Substitutions in a minibinder against a NIPSNAP domain-containing protein

The target is a NIPSNAP domain-containing protein from Gammaproteobacteria.

Target sequence: MPEAELGEKYMKKTLAALLILSASAAQAGHLDVISFTLNEKCTLGQYLEVVEDFNEWGSTYGYQTEIAVPSFSDNLETIYWLGRSANAEAFGKAHDAWEAAQTDANSVPARLMQRFGECGGGNDTRRAYRTFP

Starting binder sequence: MASLKEVLKAASAGPFGFGYFPQNPEKLEELKAALREDLGVDDEKKLAELVRKLESAPGNVKEALKEVKKAAQ

In silico complex, binder last:
């Protein structure tokens, strides 16, 4: 039907505009930095699969992460989780949603926590920052 | 049975620290078992106190372990 085809075009234009606006809107933010190592039975690739699934969940709460792997460093084994949200309130909402979901073992956060726990060598440090462009 | 250090490492591997222990019965019992075994704590009131301290400690395994050992005296 013509309306379905028109709706798809409008959605594609809206999506592209959102992507452009996001790329051009450098704003103050909140950065959650965790240093850690992987346990010896977990490859980086396996860990990044868990992170990809986490980012799908996190995107609904305004929290997304990327993993920094050292390329020039005095410590080539420590890996960094660089979690970003718009502000401390957004971080807190993601935190609360994650905690609340843990009571249901079948929830996405509970299953992700199990997968994270199988891969983690333990978090060494955690620091939060306010960021400015 | 997993040691207290290994339990804390696994618990701290996620994005939000230790807060899931009280709400996940299986992980809470694993933590309590590790506290009983490694620190000799059998009193349920004391175990609950130690769990609450871990909830307020950020995901730093060395500092969390140090605080829990001190509180278990």
């Amino acid at each position: 039907m013509p309306e379905a085809e028109l709706g798809e075009k409008y959605m594609k234009k809206t999506l592209a505009a959102l992507l452009i606006l996001s790329a051009s809107a450098a704003q103050a933010g909140h950065l959650d930095v965790i240093s850690f190592t992987l346990n010896e039975k977990c490859t980086l690739g396996q860990y990044l699969e868990v992170v990809e699934d986490f980012n799908e969940w996190g995107s609904t709460y305004g929290y997304q992460t990327e993993i920094a792997v050292p390329s020039f460093s005095d410590n080539l084994e420590t890996i960094y989780w660089l979690g970003r949200s718009a502000n401390a309130e957004a971080f807190g909402k993601a935190h609360d949603a994650w905690e609340a979901a843990q009571t249901d073992a079948n929830s996405v956060p509970a299953r992700l926590m199990q997968r994270f726990g199988e891969c983690g060598g333990g978090n060494d440090t955690r620091r939060a920052y306010r960021t400015f462009p | 049975m997993a040691s207290l250090k290994e339990v804390l490492k696994a618990a701290s591997a996620g994005p939000f620290g230790f807060g899931y222990f009280p709400q996940n019965p299986e992980k809470l019992e694993e933590l309590k078992a590790a506290l009983r075994e490694d620190l000799g704590v059998d009193d349920e009131k004391k175990l609950a106190e130690l769990v609450r301290k871990l909830e307020s400690a950020p995901g730093n395994v060395k500092e969390a372990l140090k605080e829990v050992k001190k509180a278990a005296q």

Every structure and binding outcome here is a computer prediction, not a measurement.

Trial 1 makes three substitutions in the binder's loops: alanine 13 to serine, glutamine 23 to serine and glycine 59 to aspartate. The variant outperforms the starting design in silico. Where Ala13 rests against the target's Phe116, Ser13 lies against its Gly120 and hydrogen bonds to its Gly122 backbone. Binder position 23 leaves target Glu99, while Asp59 gains a hydrogen bond to target Asn123 and a salt bridge to Arg126. We cannot divide the credit here. All three carry forward into the parent, meaning the best design so far, on which the next trial builds.

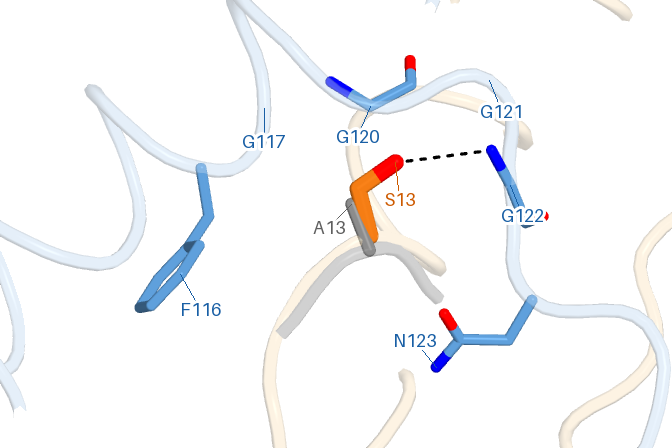
Alanine 13 to serine near target Phe116, Gly120 and Gly122, with the old side chain gray, the new one orange and target residues blue. Dashes in these pictures mark polar contacts in a single prediction; a bond that most other predictions lack is treated as absent in the text.

Trial 2 changes lysine 9 to alanine and alanine 10 to methionine in the binder's first helix, and phenylalanine 16 to tyrosine in the following loop. It is predicted to bind far worse than the parent. In the parent, Lys9 and Ala10 meet target Gly121 and Gly117, and Phe16 sits in a largely aromatic target pocket of Phe54, Tyr63, Phe91, Ala94, His95 and Trp98. The variant cannot be placed reliably, so we cannot tell which contact fails.

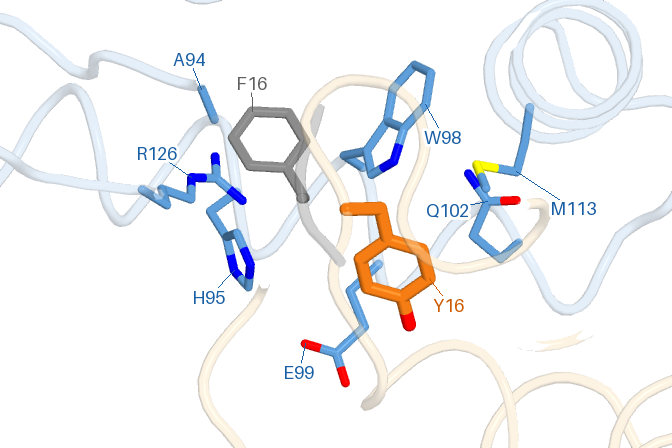
Phenylalanine 16 to tyrosine, with target Ala94, His95 and Trp98.

In trial 3 we change lysine 9 to glutamine, phenylalanine 16 to leucine and serine 23 to threonine. This combination underperforms in silico. Binder Gln9 and Thr23 hydrogen bond to the backbones of target Gly121 and Thr103. Leu16 keeps the target's His95 and Trp98 but trades the rest of the pocket for polar Glu99 and Gln102. Leucine may fill the site less well than a flat ring, although the binder's Asp59 salt bridge and Val61 contacts also disappear.

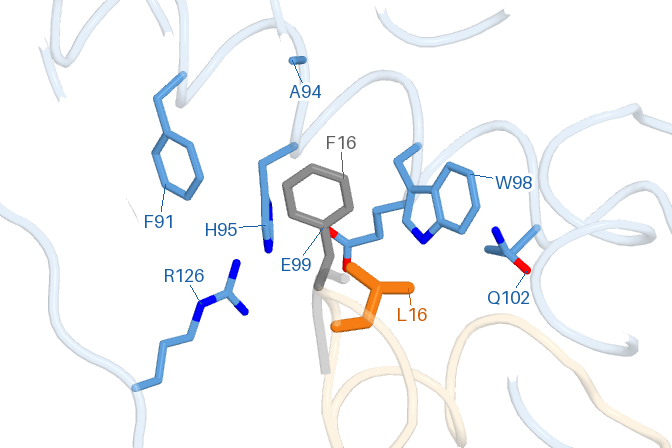
Phenylalanine 16 to leucine, with target His95, Trp98, Glu99 and Gln102.

Trial 4 changes only aspartate 59 to serine, and predicted binding stays about the same. Ser59 merely grazes target Asn123 and has no salt bridge to Arg126, while binder Asn60 gains a hydrogen bond to target Asp124. Either the salt bridge contributes little or the new bond compensates. The parent keeps Asp59.

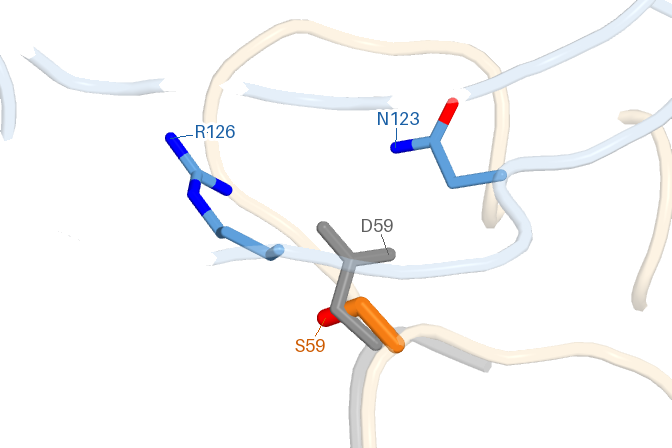
Aspartate 59 to serine beside target Asn123 and Arg126.

Next door, trial 5 changes asparagine 60 to lysine. The variant is roughly level with the parent in silico. Asn60 hydrogen bonds to the backbone of target Asp124, whereas Lys60 hardly reaches it, and binder Asp59 also loses target Asn123. These polar contacts appear dispensable, but with nothing gained, Asn60 stays.

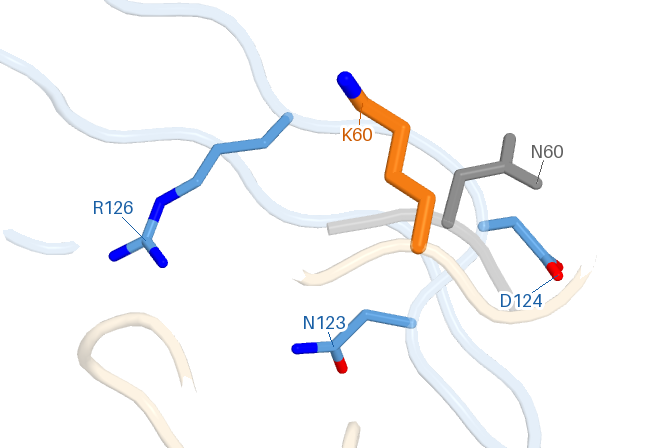
Asparagine 60 to lysine beside target Asn123, Asp124 and Arg126.

Trial 6 combines glycine 14 to lysine, proline 15 to aspartate and phenylalanine 16 to tyrosine. It underperforms by a wide margin in silico. The parent's Pro15 nestles against target Phe54, Trp81, Trp98 and Phe116, and its backbone hydrogen bonds to target Arg126. Burying a charge among those rings should be costly, but with three substitutions and no dependable model of the complex, that remains an inference.

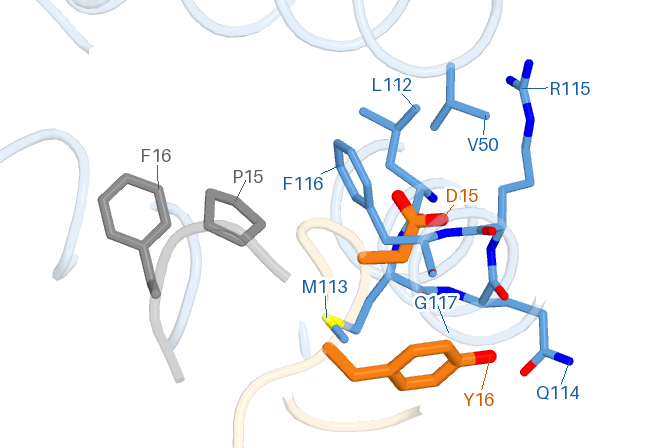
Phenylalanine 16 to tyrosine and proline 15 to aspartate, overlaid on the parent's pose, near target Met113 and Phe116.

Trial 7 takes phenylalanine 16 to tyrosine alone. The binder is predicted to bind worse, and its position on the target becomes uncertain. Tyrosine adds only a hydroxyl to the ring. A likely reading is that the pocket around the parent's Phe16 lacks the room, or a suitable hydrogen bonding partner, for that group.

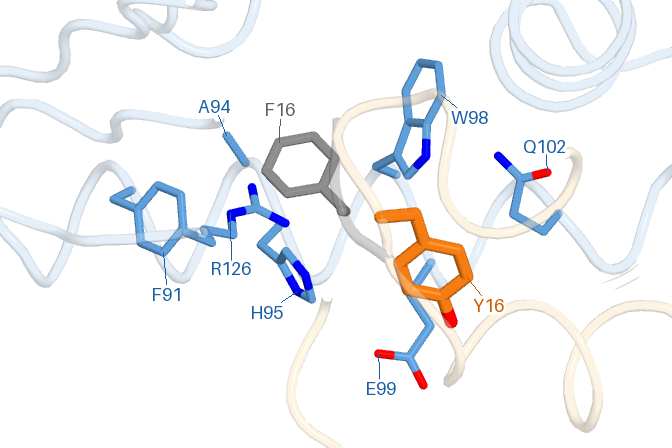
Phenylalanine 16 to tyrosine, with target Phe91, Ala94, His95 and Trp98.

Trial 8 pairs proline 15 to serine with valine 61 to alanine, in the binder's fourth helix. Predicted binding is far worse, and no trustworthy complex emerges. Serine removes the nonpolar ring that meets the target's aromatics, and alanine trims a side chain that rests on target Gly122. Proline also restrains the backbone, so a looser loop may contribute, though neither substitution is isolated.

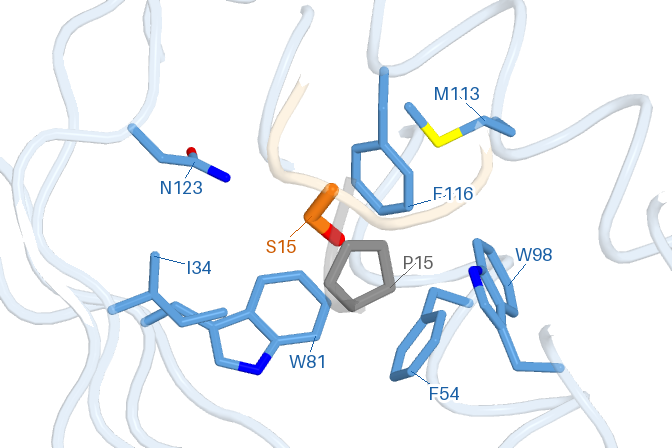
Proline 15 to serine, with target Phe54, Trp81, Trp98 and Phe116.

Trial 9 changes two binder loop residues, glycine 19 to serine and tyrosine 20 to valine. The pair is predicted to bind better. Gly19 only brushes target Glu99, while Ser19 hydrogen bonds to both Glu99 and His95. Val20 keeps the tyrosine's contacts with target Gln102 and Met113 using a smaller side chain. The new bonds may outweigh losses elsewhere, including the contact of binder Phe16 with target Phe54, but the gain belongs to the pair, and both join the parent.

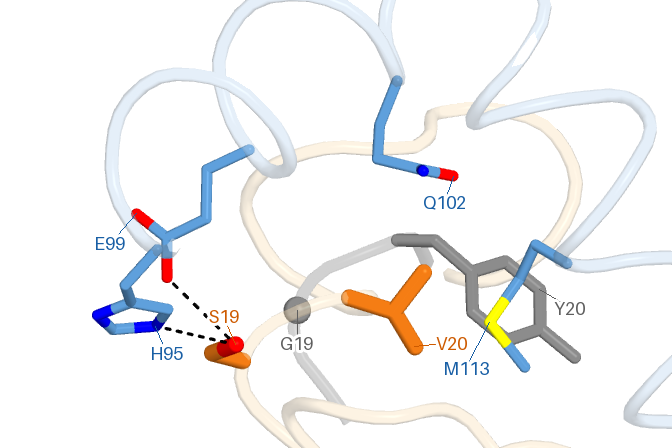
Tyrosine 20 to valine and glycine 19 to serine, with target His95, Glu99, Gln102 and Met113.

Trial 10 changes serine 23 to glycine, which greatly outperforms the parent in silico. Ser23 touches target Glu99 and Gln102 and bonds backbone to backbone with Thr103, whereas Gly23 makes its backbone bond with Gln102. Elsewhere, the backbones of binder Ser12 and Gly14 gain bonds to target Asn123, and Phe16 regains target Phe54, although Ser19 loses its Glu99 bond and Val20 its packing. Glycine allows backbone angles that other residues resist, which may let the whole loop settle better. Gly23 carries forward.

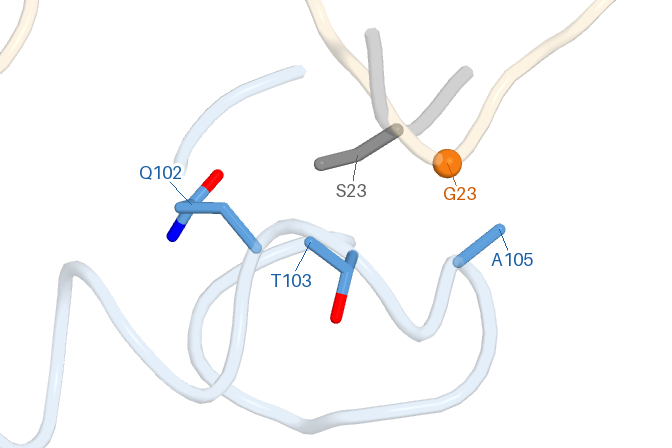
Serine 23 to glycine, with the old binder overlaid on the new pose, near target Gln102, Thr103 and Ala105.

In trial 11 we have glycine 14 to alanine and phenylalanine 16 to tyrosine. The variant is predicted to bind far worse than the new parent, and its placement is unreliable. In the parent, Gly14 bonds to target Asn123, and Phe16 now also reaches target Trp57. An added methyl at position 14 could crowd the loop, but tyrosine has already proved costly alone, so alanine's share is unknown.

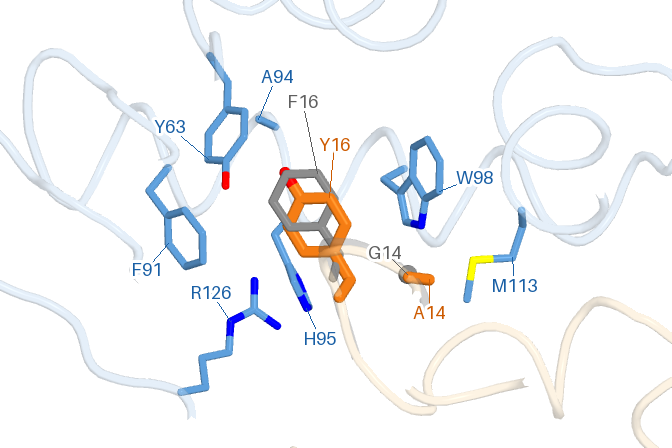
Phenylalanine 16 to tyrosine and glycine 14 to alanine, with target Tyr63, Phe91, His95 and Trp98.

Trial 12 changes proline 22 to arginine and valine 61 to proline. In silico, it underperforms heavily. Binder Pro22 lies against target Gln102 and Thr103, while Arg22 instead forms a salt bridge with target Glu99. Pro61 contacts target Asn123, but binder Ser12 and Gly14 each lose a backbone bond to that residue, and Phe16 loses target Trp57. The salt bridge seems a poor exchange for the way the parent's loop sits.

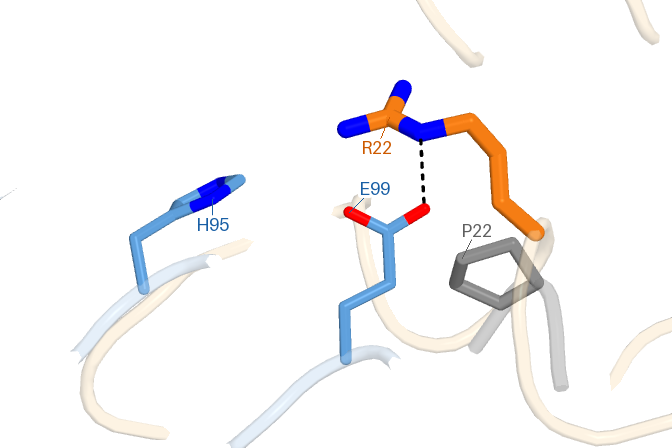
Proline 22 to arginine, with the old binder overlaid on the new pose, near target His95 and Glu99.

Trial 13 brings together glycine 14 to tryptophan, phenylalanine 16 to isoleucine and proline 22 to leucine. It is predicted to bind much worse, with no credible bound arrangement to inspect. The binder gains bulk where it approaches target Asn123, loses its ring in the aromatic pocket and gives up the proline beside target Gln102. Any of these could be responsible.

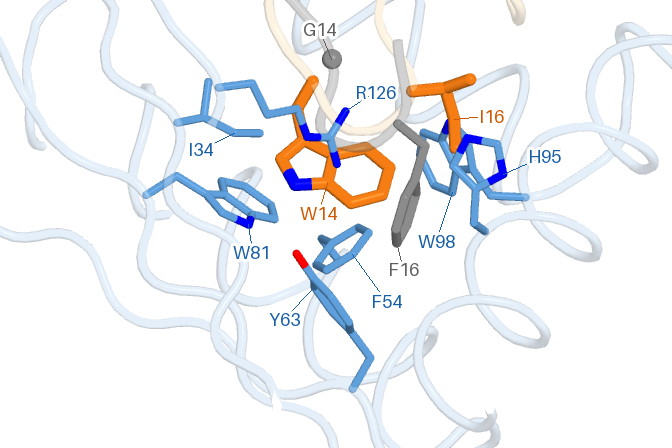
Phenylalanine 16 to isoleucine and glycine 14 to tryptophan, with target Phe54, Tyr63, Trp81 and Trp98.

Trial 14 changes glycine 17 to glutamate and serine 19 to valine, and underperforms markedly in silico. Binder Gly17 scarcely meets the target. Glu17 hydrogen bonds to target His95 but brings its negative charge close to target Glu99. Val19 keeps the serine's contact with target Met113 and adds Gln102, yet binder Phe21 loses target Met113 and Gln114, and binder Asn24 loses its bond to Gln114. Charge repulsion and a displaced loop are both plausible causes.

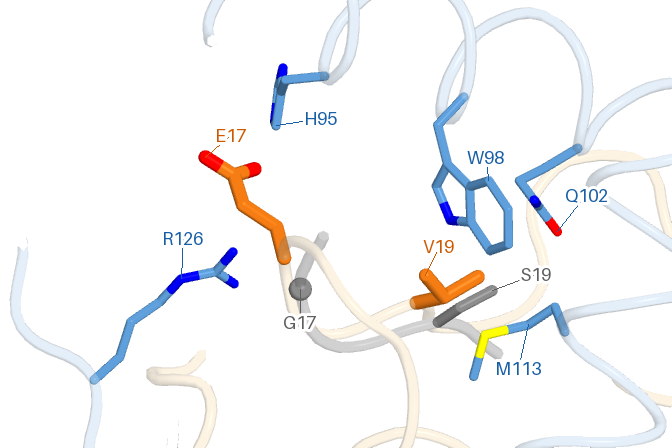
Serine 19 to valine and glycine 17 to glutamate, with target His95, Gln102 and Met113.

Trial 15 makes the substitutions proline 15 to isoleucine and glycine 17 to tyrosine. Binding is predicted to be far worse, and the new contacts are too uncertain to read. Isoleucine is nonpolar, so the target's aromatic patch may need proline's compact shape as well. Equally, the binder's loop may not accommodate a large ring in place of Gly17.

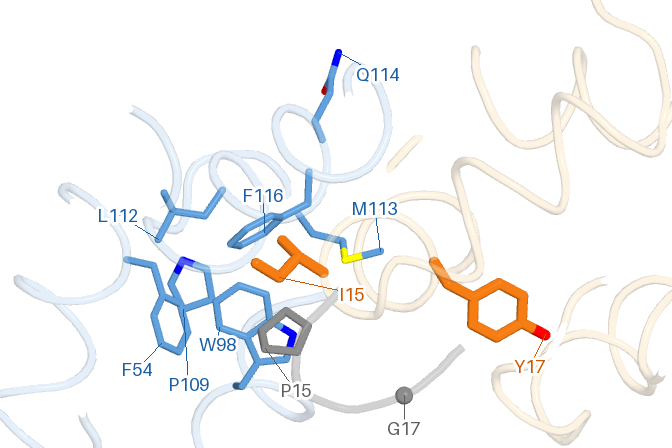
Proline 15 to isoleucine and glycine 17 to tyrosine, overlaid on the parent's pose, with target Phe54, Trp98 and Phe116.

Trial 16 returns serine 13 to alanine. This single substitution strongly underperforms in silico. The parent's Ser13 makes only light contacts, including along the target loop from Gly120 to Asn123. Ala13 settles against target Phe116, and binder Ser12, Gly14 and Asp59 each lose a hydrogen bond to target Asn123. Serine therefore seems to help position its neighbors, a role we would miss from its own contacts.

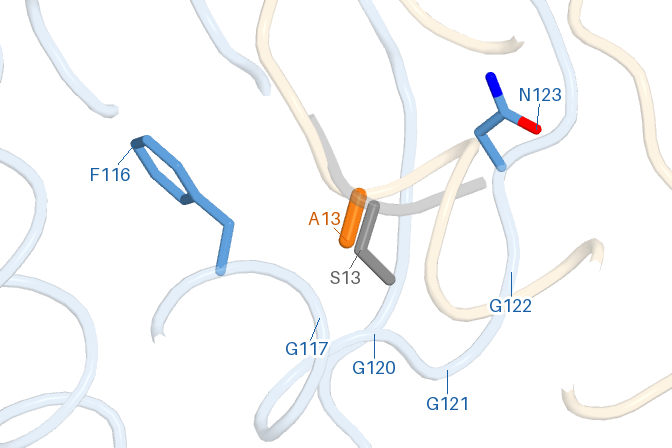
Serine 13 to alanine, with target Phe116, Gly120, Gly122 and Asn123.

Trial 17 combines serine 12 to methionine with phenylalanine 16 to tyrosine. The result is predicted to bind far worse. Met12 preserves the bonds to target Asn123, which come from the binder's backbone. Tyr16 keeps target Phe91, Ala94, His95 and Trp98 but loses Phe54, Trp57 and Tyr63, and binder Phe21 comes away from target Met113 and Gln114. This fits a hydroxyl that keeps the ring from seating fully, though methionine may contribute.

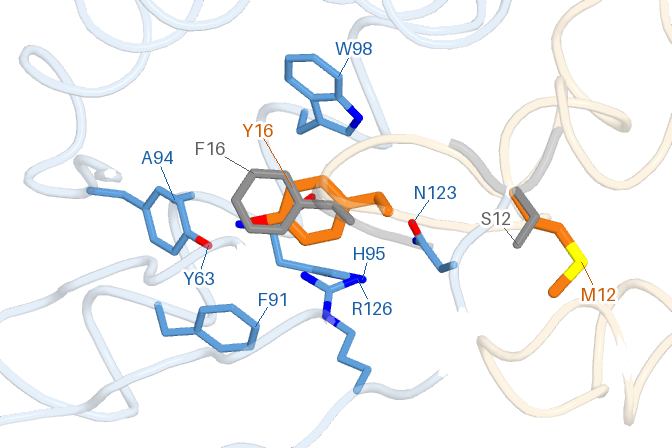
Phenylalanine 16 to tyrosine and serine 12 to methionine, with target Phe91, His95, Trp98 and Asn123.

Trial 18 changes just proline 15 to tryptophan. It underperforms severely in silico, and no reliable complex is found. The parent's proline is surrounded by target aromatics, yet another aromatic does not serve in its place. Tryptophan is probably too large for the site, and it also removes proline's restraint on the backbone.

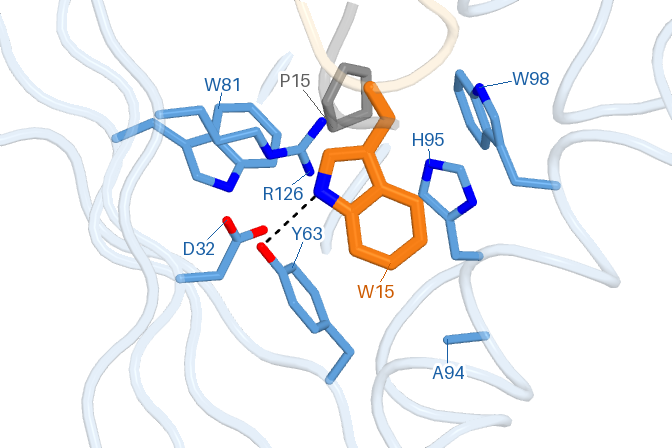
Proline 15 to tryptophan, with target Tyr63, Trp81, Trp98 and Arg126.

Trial 19 changes lysine 9 to asparagine, glycine 14 to phenylalanine and proline 15 to arginine. The variant is predicted to bind much worse, and where it would sit is unclear. The parent's residues meet the target's Gly121, Asn123 and aromatic patch, respectively. Bulk at position 14 and charge at position 15 are likely mismatches, but their effects cannot be separated.

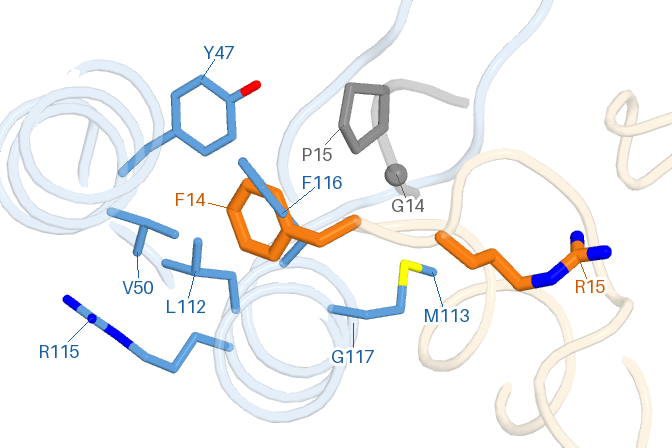
Proline 15 to arginine and glycine 14 to phenylalanine, overlaid on the parent's pose, near target Met113, Arg115 and Phe116.

The best design overall comes from trial 10 and is predicted to bind far better than the start, with a confidently modelled interface. It carries alanine 13 to serine, glycine 19 to serine, tyrosine 20 to valine, glutamine 23 to glycine and glycine 59 to aspartate.

Final binder sequence: MASLKEVLKAASSGPFGFSVFPGNPEKLEELKAALREDLGVDDEKKLAELVRKLESAPDNVKEALKEVKKAAQ

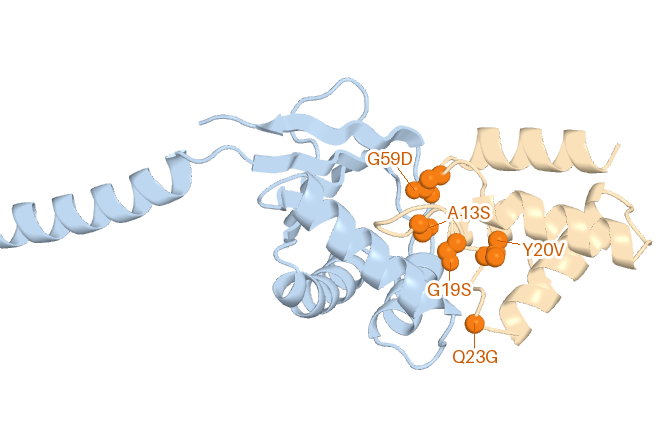
The whole final complex, with the target pale blue, the binder pale orange and side chains that differ from the start as orange spheres.

So what does this target want from a binder? The predictions favor a loop that presents Pro15 and Phe16 to its aromatic surface: a compact, rigid ring against target Phe54, Trp81, Trp98 and Phe116, and a plain phenyl ring in the adjoining pocket. Around them they favor small residues, particularly Ser13 and Gly23, each supported by a single substitution, which appear to help the binder's backbone bond to target Asn123. Binder Ser19 and Val20 are favored as a pair, while Phe21, Pro22 and Asn24 extend the modelled interface across the target's helices. Binder positions 59 and 60 tolerate the polar alternatives tried.

The predictions argue against replacing binder Pro15 or Phe16, even when the latter gains only a hydroxyl. They also discourage enlarging Gly14 or Gly17, replacing Pro22 and placing a negative charge near target Glu99, though that evidence comes from combined substitutions. Above all, they favor a well-seated loop over an extra salt bridge.